The target is an AsnC family protein from Macrococcus, one of a family of bacterial transcriptional regulators. Its binding site combines a beta strand with neighboring helices and loops, and its partner here is an 81-residue minibinder.

Target sequence: MLMEHTDLEIIRMLKQDSRLTNKEIGEKVHMSGQAVGNRINHLIERGDVSQITIKKGYEDTQYIGVFLNGSFYSQIESLVMEYDEIEEFQKVSARARYILKSHFDKDGLKEFIQLLSKYSRYTVEVVI

Starting binder: SIRVYLENGELIAERDGRRYIFPVEGMSDEEEADLTIIAIAIAANPSIVKILGSEYAYEDDDGNVYFKEDKMLDLIARFFN

Backbone model:
Amino acid sequence: MLMEHTDLEIIRMLKQDSRLTNKEIGEKVHMSGQAVGNRINHLIERGDVSQITIKKGYEDTQYIGVFLNGSFYSQIESLVMEYDEIEEFQKVSARARYILKSHFDKDGLKEFIQLLSKYSRYTVEVVI
Amino acid sequence: SIRVYLENGELIAERDGRRYIFPVEGMSDEEEADLTIIAIAIAANPSIVKILGSEYAYEDDDGNVYFKEDKMLDLIARFFN
């Protein structure tokens, strides 16, 4: 077997809790965070760890901050009206900005922020 | 929550005080939107960082992850095939 006992433990921990840092993993397997990172890199290079799908990572609710690049008020308001996924849309007068509450899936969110970017900068906050 | 924003030419995803930093200077609006989706996915499932490995990113002692500038287009291609 090419895979060490420690390698199996690292893989198990990552499957169990993907938010673990290399430092946190190292504390549990008695290695430095740098050593954990190096070991994970070797596992990936050998093909012992499969590619991860990227279609997950956000769920039902986002809050999108909109920061207009210019006087695109009618354009942004018309865009927002096209999407049933947008539950709420509020103009924030203190910053000449909007706050949107939305429920896009991954593909919908990508489409929307690409269109939005023509008129504004933005922030995205995903409820998890 | 996962919060994604631009700061000083960097696209930053934050979750639980941990930052995932993507250099985006000179990228198109479409590329930034793609990376926003990627940043959300990575912050929601941080094991992706470990799978991508040191070719794409490094992690500091506080758990912050810095993606490599020369890999941003490769990252987009890898995520969206």
């Amino acid at each position: 077997m090419l895979m060490e006992h420690t390698d199996l433990e690292i893989i198990r921990m990552l499957k169990q809790d993907s938010r673990l840092t290399n430092k946190e993993i190292g504390e549990k397997v008695h290695m430095s965070g740098q050593a954990v990172g190096n070991r994970i890199n070797h596992l990936i290079e050998r093909g012992d760890v499969s590619q991860i799908t990227i279609k997950k990572g956000y769920e039902d609710t986002q809050y999108i901050g909109v920061f207009l690049n210019g006087s695109f008020y009618s354009q942004i308001e018309s865009l927002v009206m096209e999407y049933d996924e947008i539950e709420e849309f509020q103009k924030v007068s203190a910053r000449a900005r909007y706050i949107l509450k939305s429920h896009f899936d991954k593909d919908g969110l990508k489409e929307f922020i690409q269109l939005l970017s023509k008129y504004s900068r933005y922030t995205v906050e995903v409820v998890i | 929550s996962i919060r994604v924003y631009l700061e000083n030419g960097e696209l930053i995803a934050e979750r639980d005080g941990r930052r995932y930093i993507f250099p985006v200077e000179g990228m198109s609006d479409e590329e930034e939107a793609d990376l926003t989706i990627i940043a959300i996915a990575i912050a929601a499932n941080p094991s992706i960082v470990k799978i991508l490995g040191s070719e794409y990113a490094y992690e500091d002692d506080d758990g912050n992850v810095y993606f490599k500038e020369d890999k941003m287009l490769d990252l987009i291609a890898r995520f969206f095939n």

Every structure and verdict on binding here comes from computation, not experiment. Each step places two mutations in the reference, meaning the best binder so far.

Binder Asp16 forms a salt bridge with target Arg19, and binder Ile51 rests against target Ile52. Is D16T with I51L expected to enhance or reduce affinity? Neither is expected, so the reference stays. The binder shifts and both positions lose steady contact, which suggests that these interactions are dispensable.

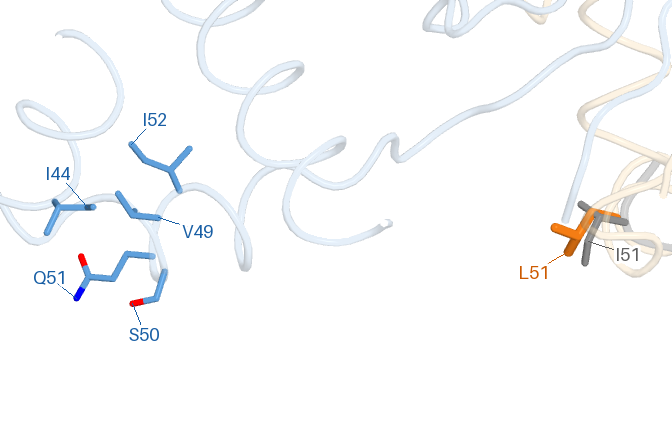
I51L near target Ile44, Val49 and Ile52, with the old side chain gray, the new one orange and target residues blue. In every panel, a dashed line is a polar contact in that particular model; the text counts only contacts that most of the models share.

Binder Ala33 sits against target Ile113 and Gln114, and binder Pro46 against target Ser18 and Arg19. Does the A33L, P46I variant gain or lose affinity? It is predicted to lose a great deal. No reliable pose emerges; leucine may crowd a close helix contact, though losing the proline could also matter.

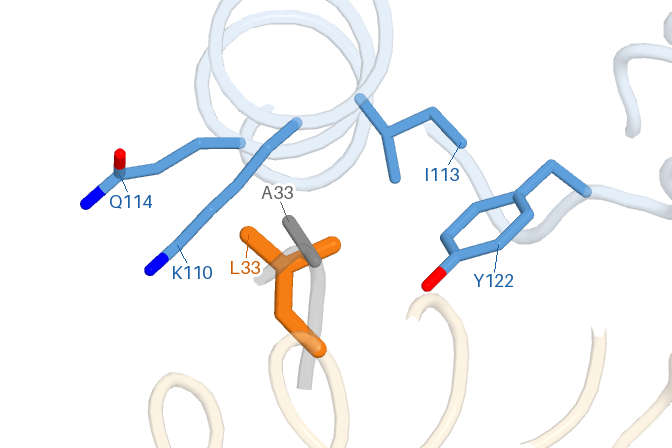
A33L beside target Lys110, Ile113 and Gln114.

Binder Arg15 touches the target's Ile128 and like-charged Arg19, while binder Asp29 touches target Ser117. Should we worry about R15V with D29Q? No, predicted binding is about the same, and we keep the reference. The glutamine hydrogen-bonds to the backbone of target Ser117, perhaps offsetting contacts lost around target Arg19.

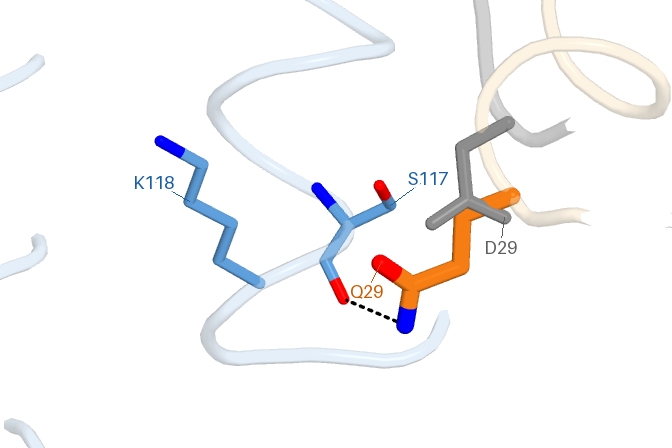
D29Q beside target Ser117 and Lys118.

Binder Ile48 leans on target Ile52, while binder Gly63 has no lasting contact. Should I48V with G63P count as a gain of binding? No, the prediction is neutral, and neither is kept. Neither new residue holds on to the target, so the isoleucine's contact probably contributes little here.

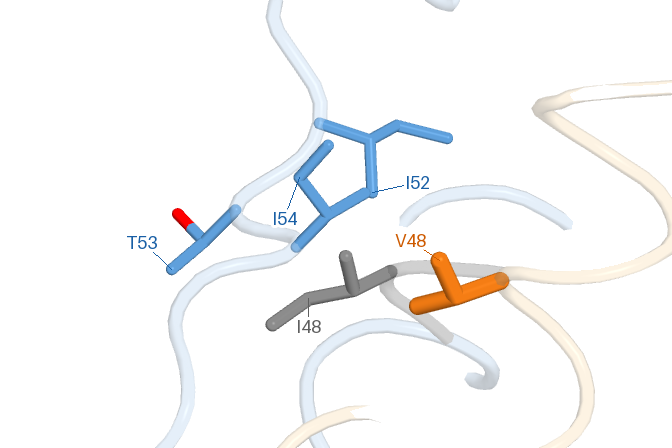
I48V near target Ile52, Thr53 and Ile54.

Binder Ser1 hydrogen-bonds to target Glu125, and binder Ser47 touches target Leu14 and pairs backbones with target Ser18. Does S1I with S47Q outperform the reference? No, they are predicted to bind alike, so the reference stands. In a shifted pose, the isoleucine reaches target Val127 and the glutamine disengages, possibly an even trade.

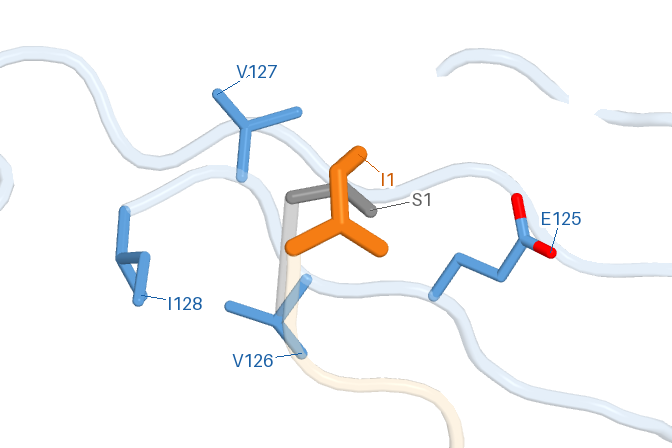
S1I near target Glu125, Val126 and Val127.

Is A33G with S47R expected to raise or lower affinity, given that the alanine meets target Ile113 and Gln114, and the serine target Leu14 and Ser18? It is expected to lower it. The pose is too uncertain to show why, although glycine removes a packing methyl group and tends to loosen helices.

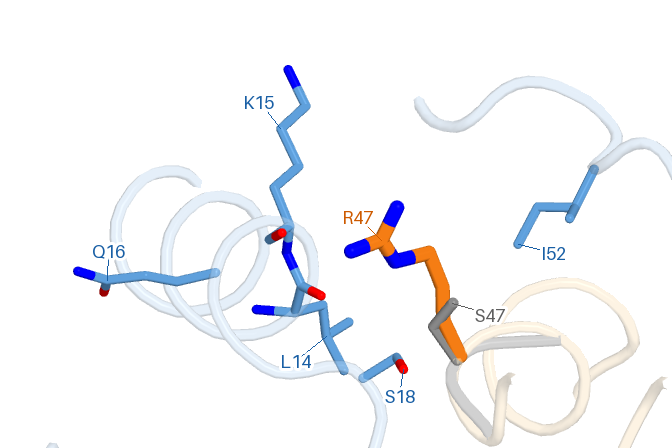
S47R laid onto the earlier pose, near target Leu14, Lys15 and Ser18.

Binder Val4, in the first strand, pairs backbones with target Val124, and binder Glu32 grazes target Tyr122. Does V4D with E32H gain or lose affinity? The predicted loss is large. The binder cannot be placed with confidence, perhaps because a charge is costly where the two strands meet.

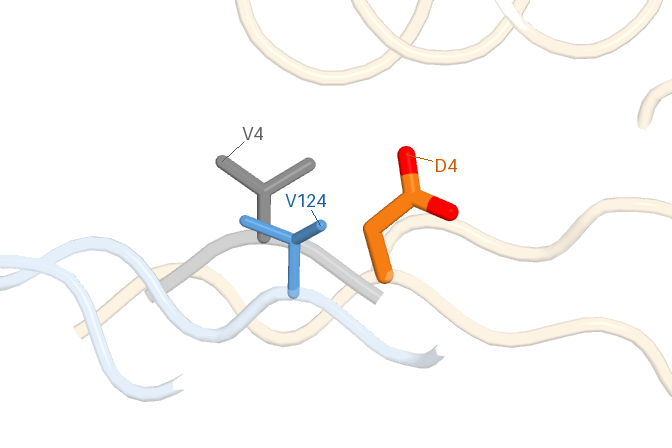
V4D beside target Val124.

Binder Arg3 brushes target Val124 and Glu125, and binder Phe79 lies against target Ile54. Might R3N with F79Y wreck binding? No, modelled binding hardly moves, and the reference is unchanged. The asparagine contacts target Glu125 and the tyrosine hydrogen-bonds to target Lys106, a reminder that an extra hydrogen bond need not pay.

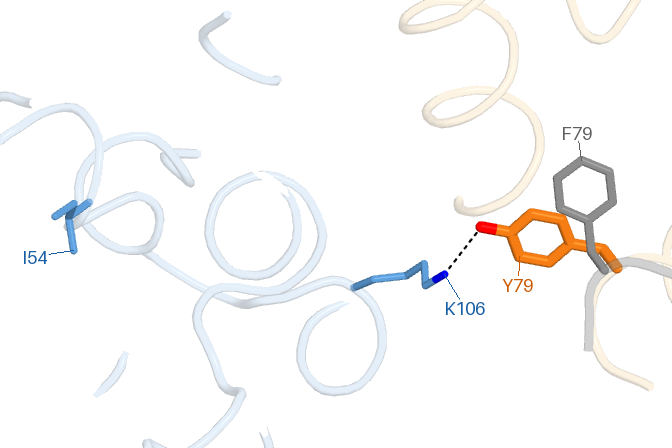
F79Y near target Ile54 and Lys106.

Binder Thr36, in the first helix, skims target Ile113, Tyr122 and Val124, while the binder's loop residue Asn45 hydrogen-bonds to target Ser18. Is T36V with N45E a gain of binding? Yes, a large predicted gain, and this becomes the reference. The pose shifts, the valine settles against target Tyr122, and the glutamate has no stable partner. That tyrosine also gains packing from binder Leu6 and a hydrogen bond from binder Glu32. Replacing a hydroxyl with a methyl plausibly favors a nonpolar cluster around the ring, though this step isolates neither mutation.

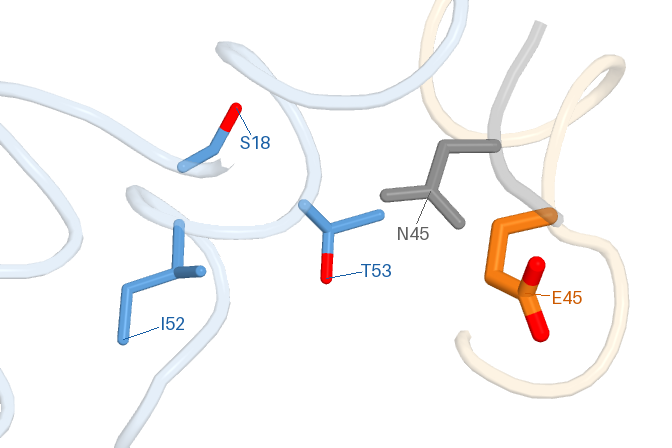
N45E near target Ser18, Ile52 and Thr53.

Binder Val4 still pairs with target Val124, while binder Asp29 now only grazes target Gln114, Ser117 and Lys118. Does V4K with D29Q outperform the reference? No, it is predicted to bind far worse. There is no trustworthy pose, but D29Q was tolerated earlier, so suspicion falls on the charged lysine.

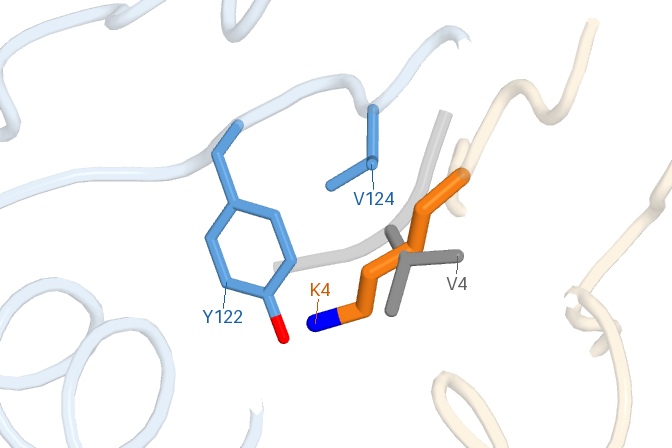
V4K near target Tyr122 and Val124.

Take that same lightly engaged aspartate and the binder's noncontacting Gly63. Is D29H with G63N expected to enhance or reduce affinity? It is expected to enhance it, and both mutations join the reference. As the pose adjusts, the histidine hydrogen-bonds to target Ser117 and lies against both it and target Lys118. The asparagine makes no steady contact, so the ring's broader coverage is the likelier cause.

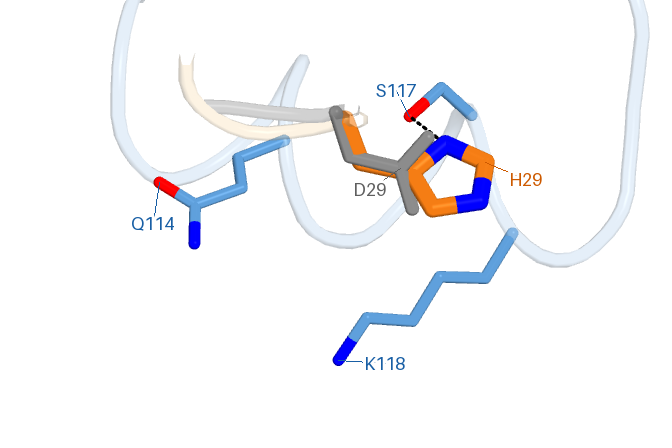
D29H beside target Gln114, Ser117 and Lys118.

Binder Ile2 pairs backbones with target Val126 and touches target Ile128, while binder Leu6 presses on target Tyr122. Does I2L with L6K gain or lose affinity? It is predicted to lose. The new leucine preserves the strand pairing in a shifted pose, but the lysine scarcely reaches the tyrosine, pointing to lost nonpolar packing there.

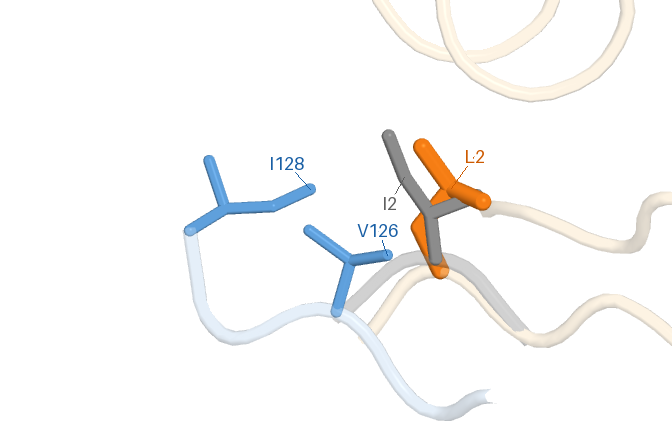
I2L beside target Val126 and Ile128.

Binder His29 holds target Ser117 and Lys118, while binder Glu45 has no regular partner. Should restoring the starting residues with H29D and E45N worry us? Yes, binding is predicted to worsen. The aspartate forms a salt bridge with target Lys118 and the asparagine remains unengaged, so a charge pair seems a poor substitute for the histidine's fit.

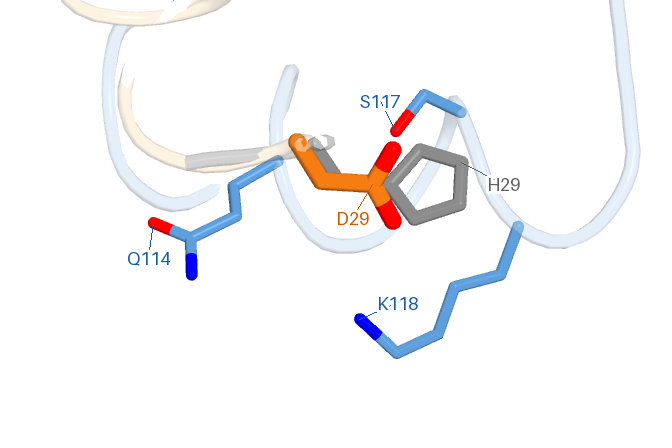
H29D beside target Gln114, Ser117 and Lys118.

Binder Tyr5 lightly touches target Tyr122 and Thr123, and binder Val36 sits against target Tyr122. Should Y5A with V36T count as a gain of binding? No, it is a large predicted loss. The threonine touches target Ile113 and hydrogen-bonds to target Tyr122, but the pose moves and binder Leu6 and Glu32 lose their hold on that ring. This fits the nonpolar cluster idea, although Y5A may share the blame.

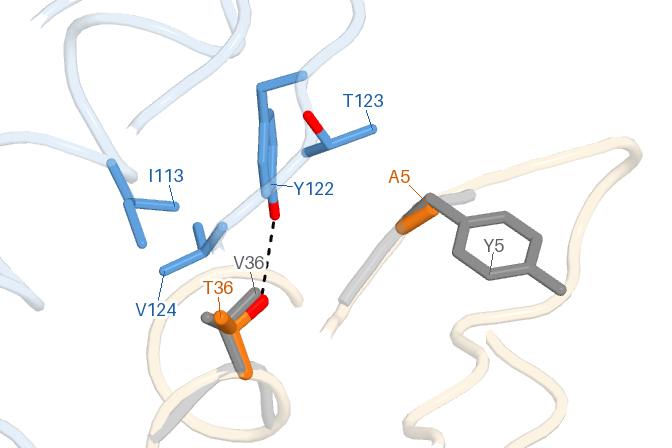
V36T and Y5A near target Ile113, Tyr122 and Thr123, with the old binder laid onto the new pose.

With binder Val4 paired to target Val124 and binder Glu30 against target Gln114, does V4E with E30D outperform the reference? No, its predicted binding falls far short. No dependable pose is found. E30D could contribute, but every charged residue tried at binder position 4 has accompanied a steep loss.

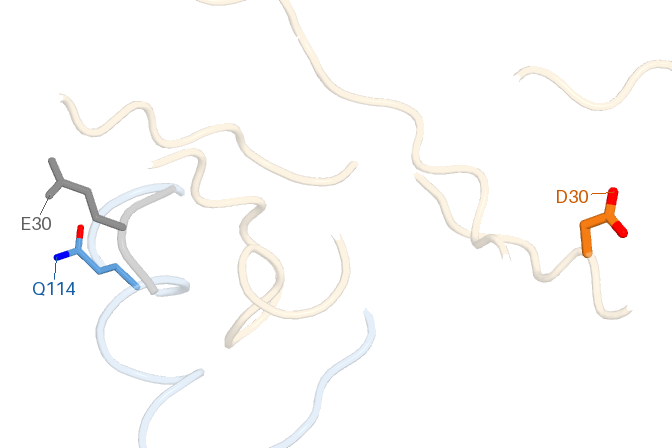
E30D laid onto the earlier pose, beside target Gln114.

Binder Arg15 touches target Ile128, and binder Ile37 nestles against target Leu109 and Lys110. Is R15Y with I37A expected to strengthen or weaken binding? It is expected to weaken it greatly. The tyrosine retains the arginine's contact, whereas the alanine loses target Leu109 as the pose shifts. Missing hydrophobic bulk is the likely cost.

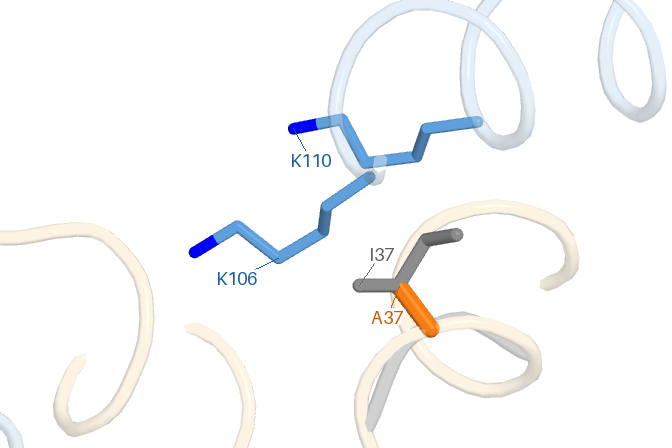
I37A near target Lys106 and Lys110, with the old binder laid onto the new pose.

Binder Val4 meets target Val124 through its backbone, and binder Asp34 forms a salt bridge with target Lys110. Does V4I with D34S gain or lose affinity? It is predicted to gain, and becomes the reference. The isoleucine keeps the backbone bond and adds packing against target Val124, while the serine hydrogen-bonds to target Lys110. The extra carbon probably helps, though the adjusted pose also adds contacts with target Leu14, Lys15 and Thr53.

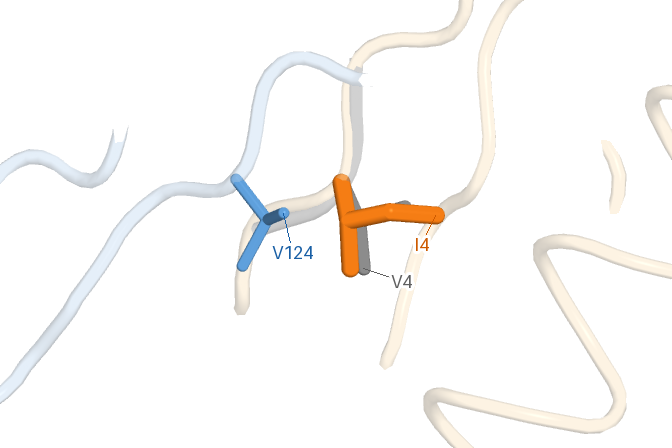
V4I beside target Val124, with the old binder laid onto the new pose.

Binder Ile4 now fits against target Val124, and binder Ala44 just brushes target Gly57. Should we worry about I4Y with A44S? Yes, predicted binding worsens sharply. Without a credible pose we can only infer why, but tyrosine may be too bulky or polar for the strand junction.

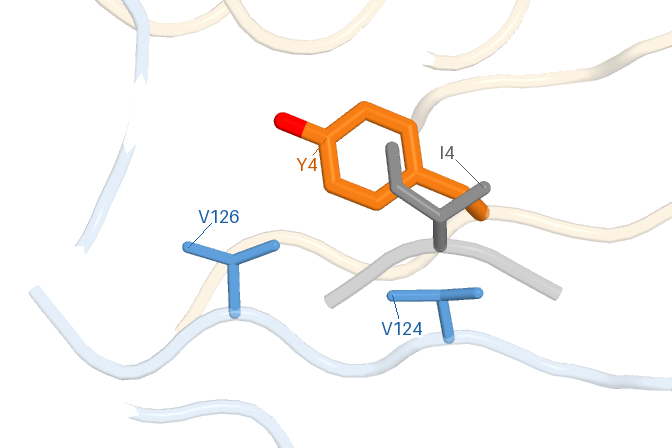
I4Y near target Val124 and Val126.

The best design therefore carries V4I, D29H, D34S, T36V, N45E and G63N. It is predicted to bind far better than the start, with a confidently modelled interface.

Final binder: SIRIYLENGELIAERDGRRYIFPVEGMSHEEEASLVIIAIAIAAEPSIVKILGSEYAYEDDDNNVYFKEDKMLDLIARFFN

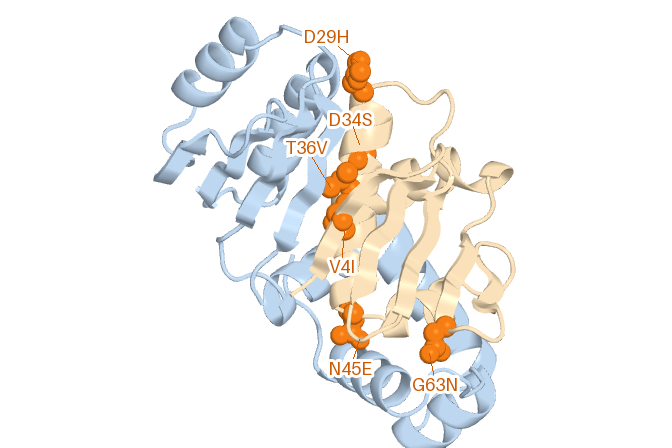
The final complex, with the target pale blue, the binder pale orange and side chains that differ from the start as orange spheres.

So what does this target want? The predictions favor a binder strand whose positions 2 and 4 pair backbones with target Val126 and Val124, with a branched aliphatic side chain, apparently best as isoleucine, at 4. They favor surrounding target Tyr122 with the binder's nonpolar Leu6 and Val36 and hydrogen-bonding Glu32. Along the binder's first helix, they favor histidine at 29, a small alanine at 33 and a bulky hydrophobe at 37, while serine suffices at 34. The starting contacts near target Ser18, Arg19 and Ile52 look more negotiable.

They disfavor charge or tyrosine at binder position 4, lysine at 6, leucine or glycine at 33, threonine at 36 and a shortened side chain at 37. Because mutations come in pairs, each preference is an inference, but together they favor snug nonpolar packing beside paired backbones over extra salt bridges.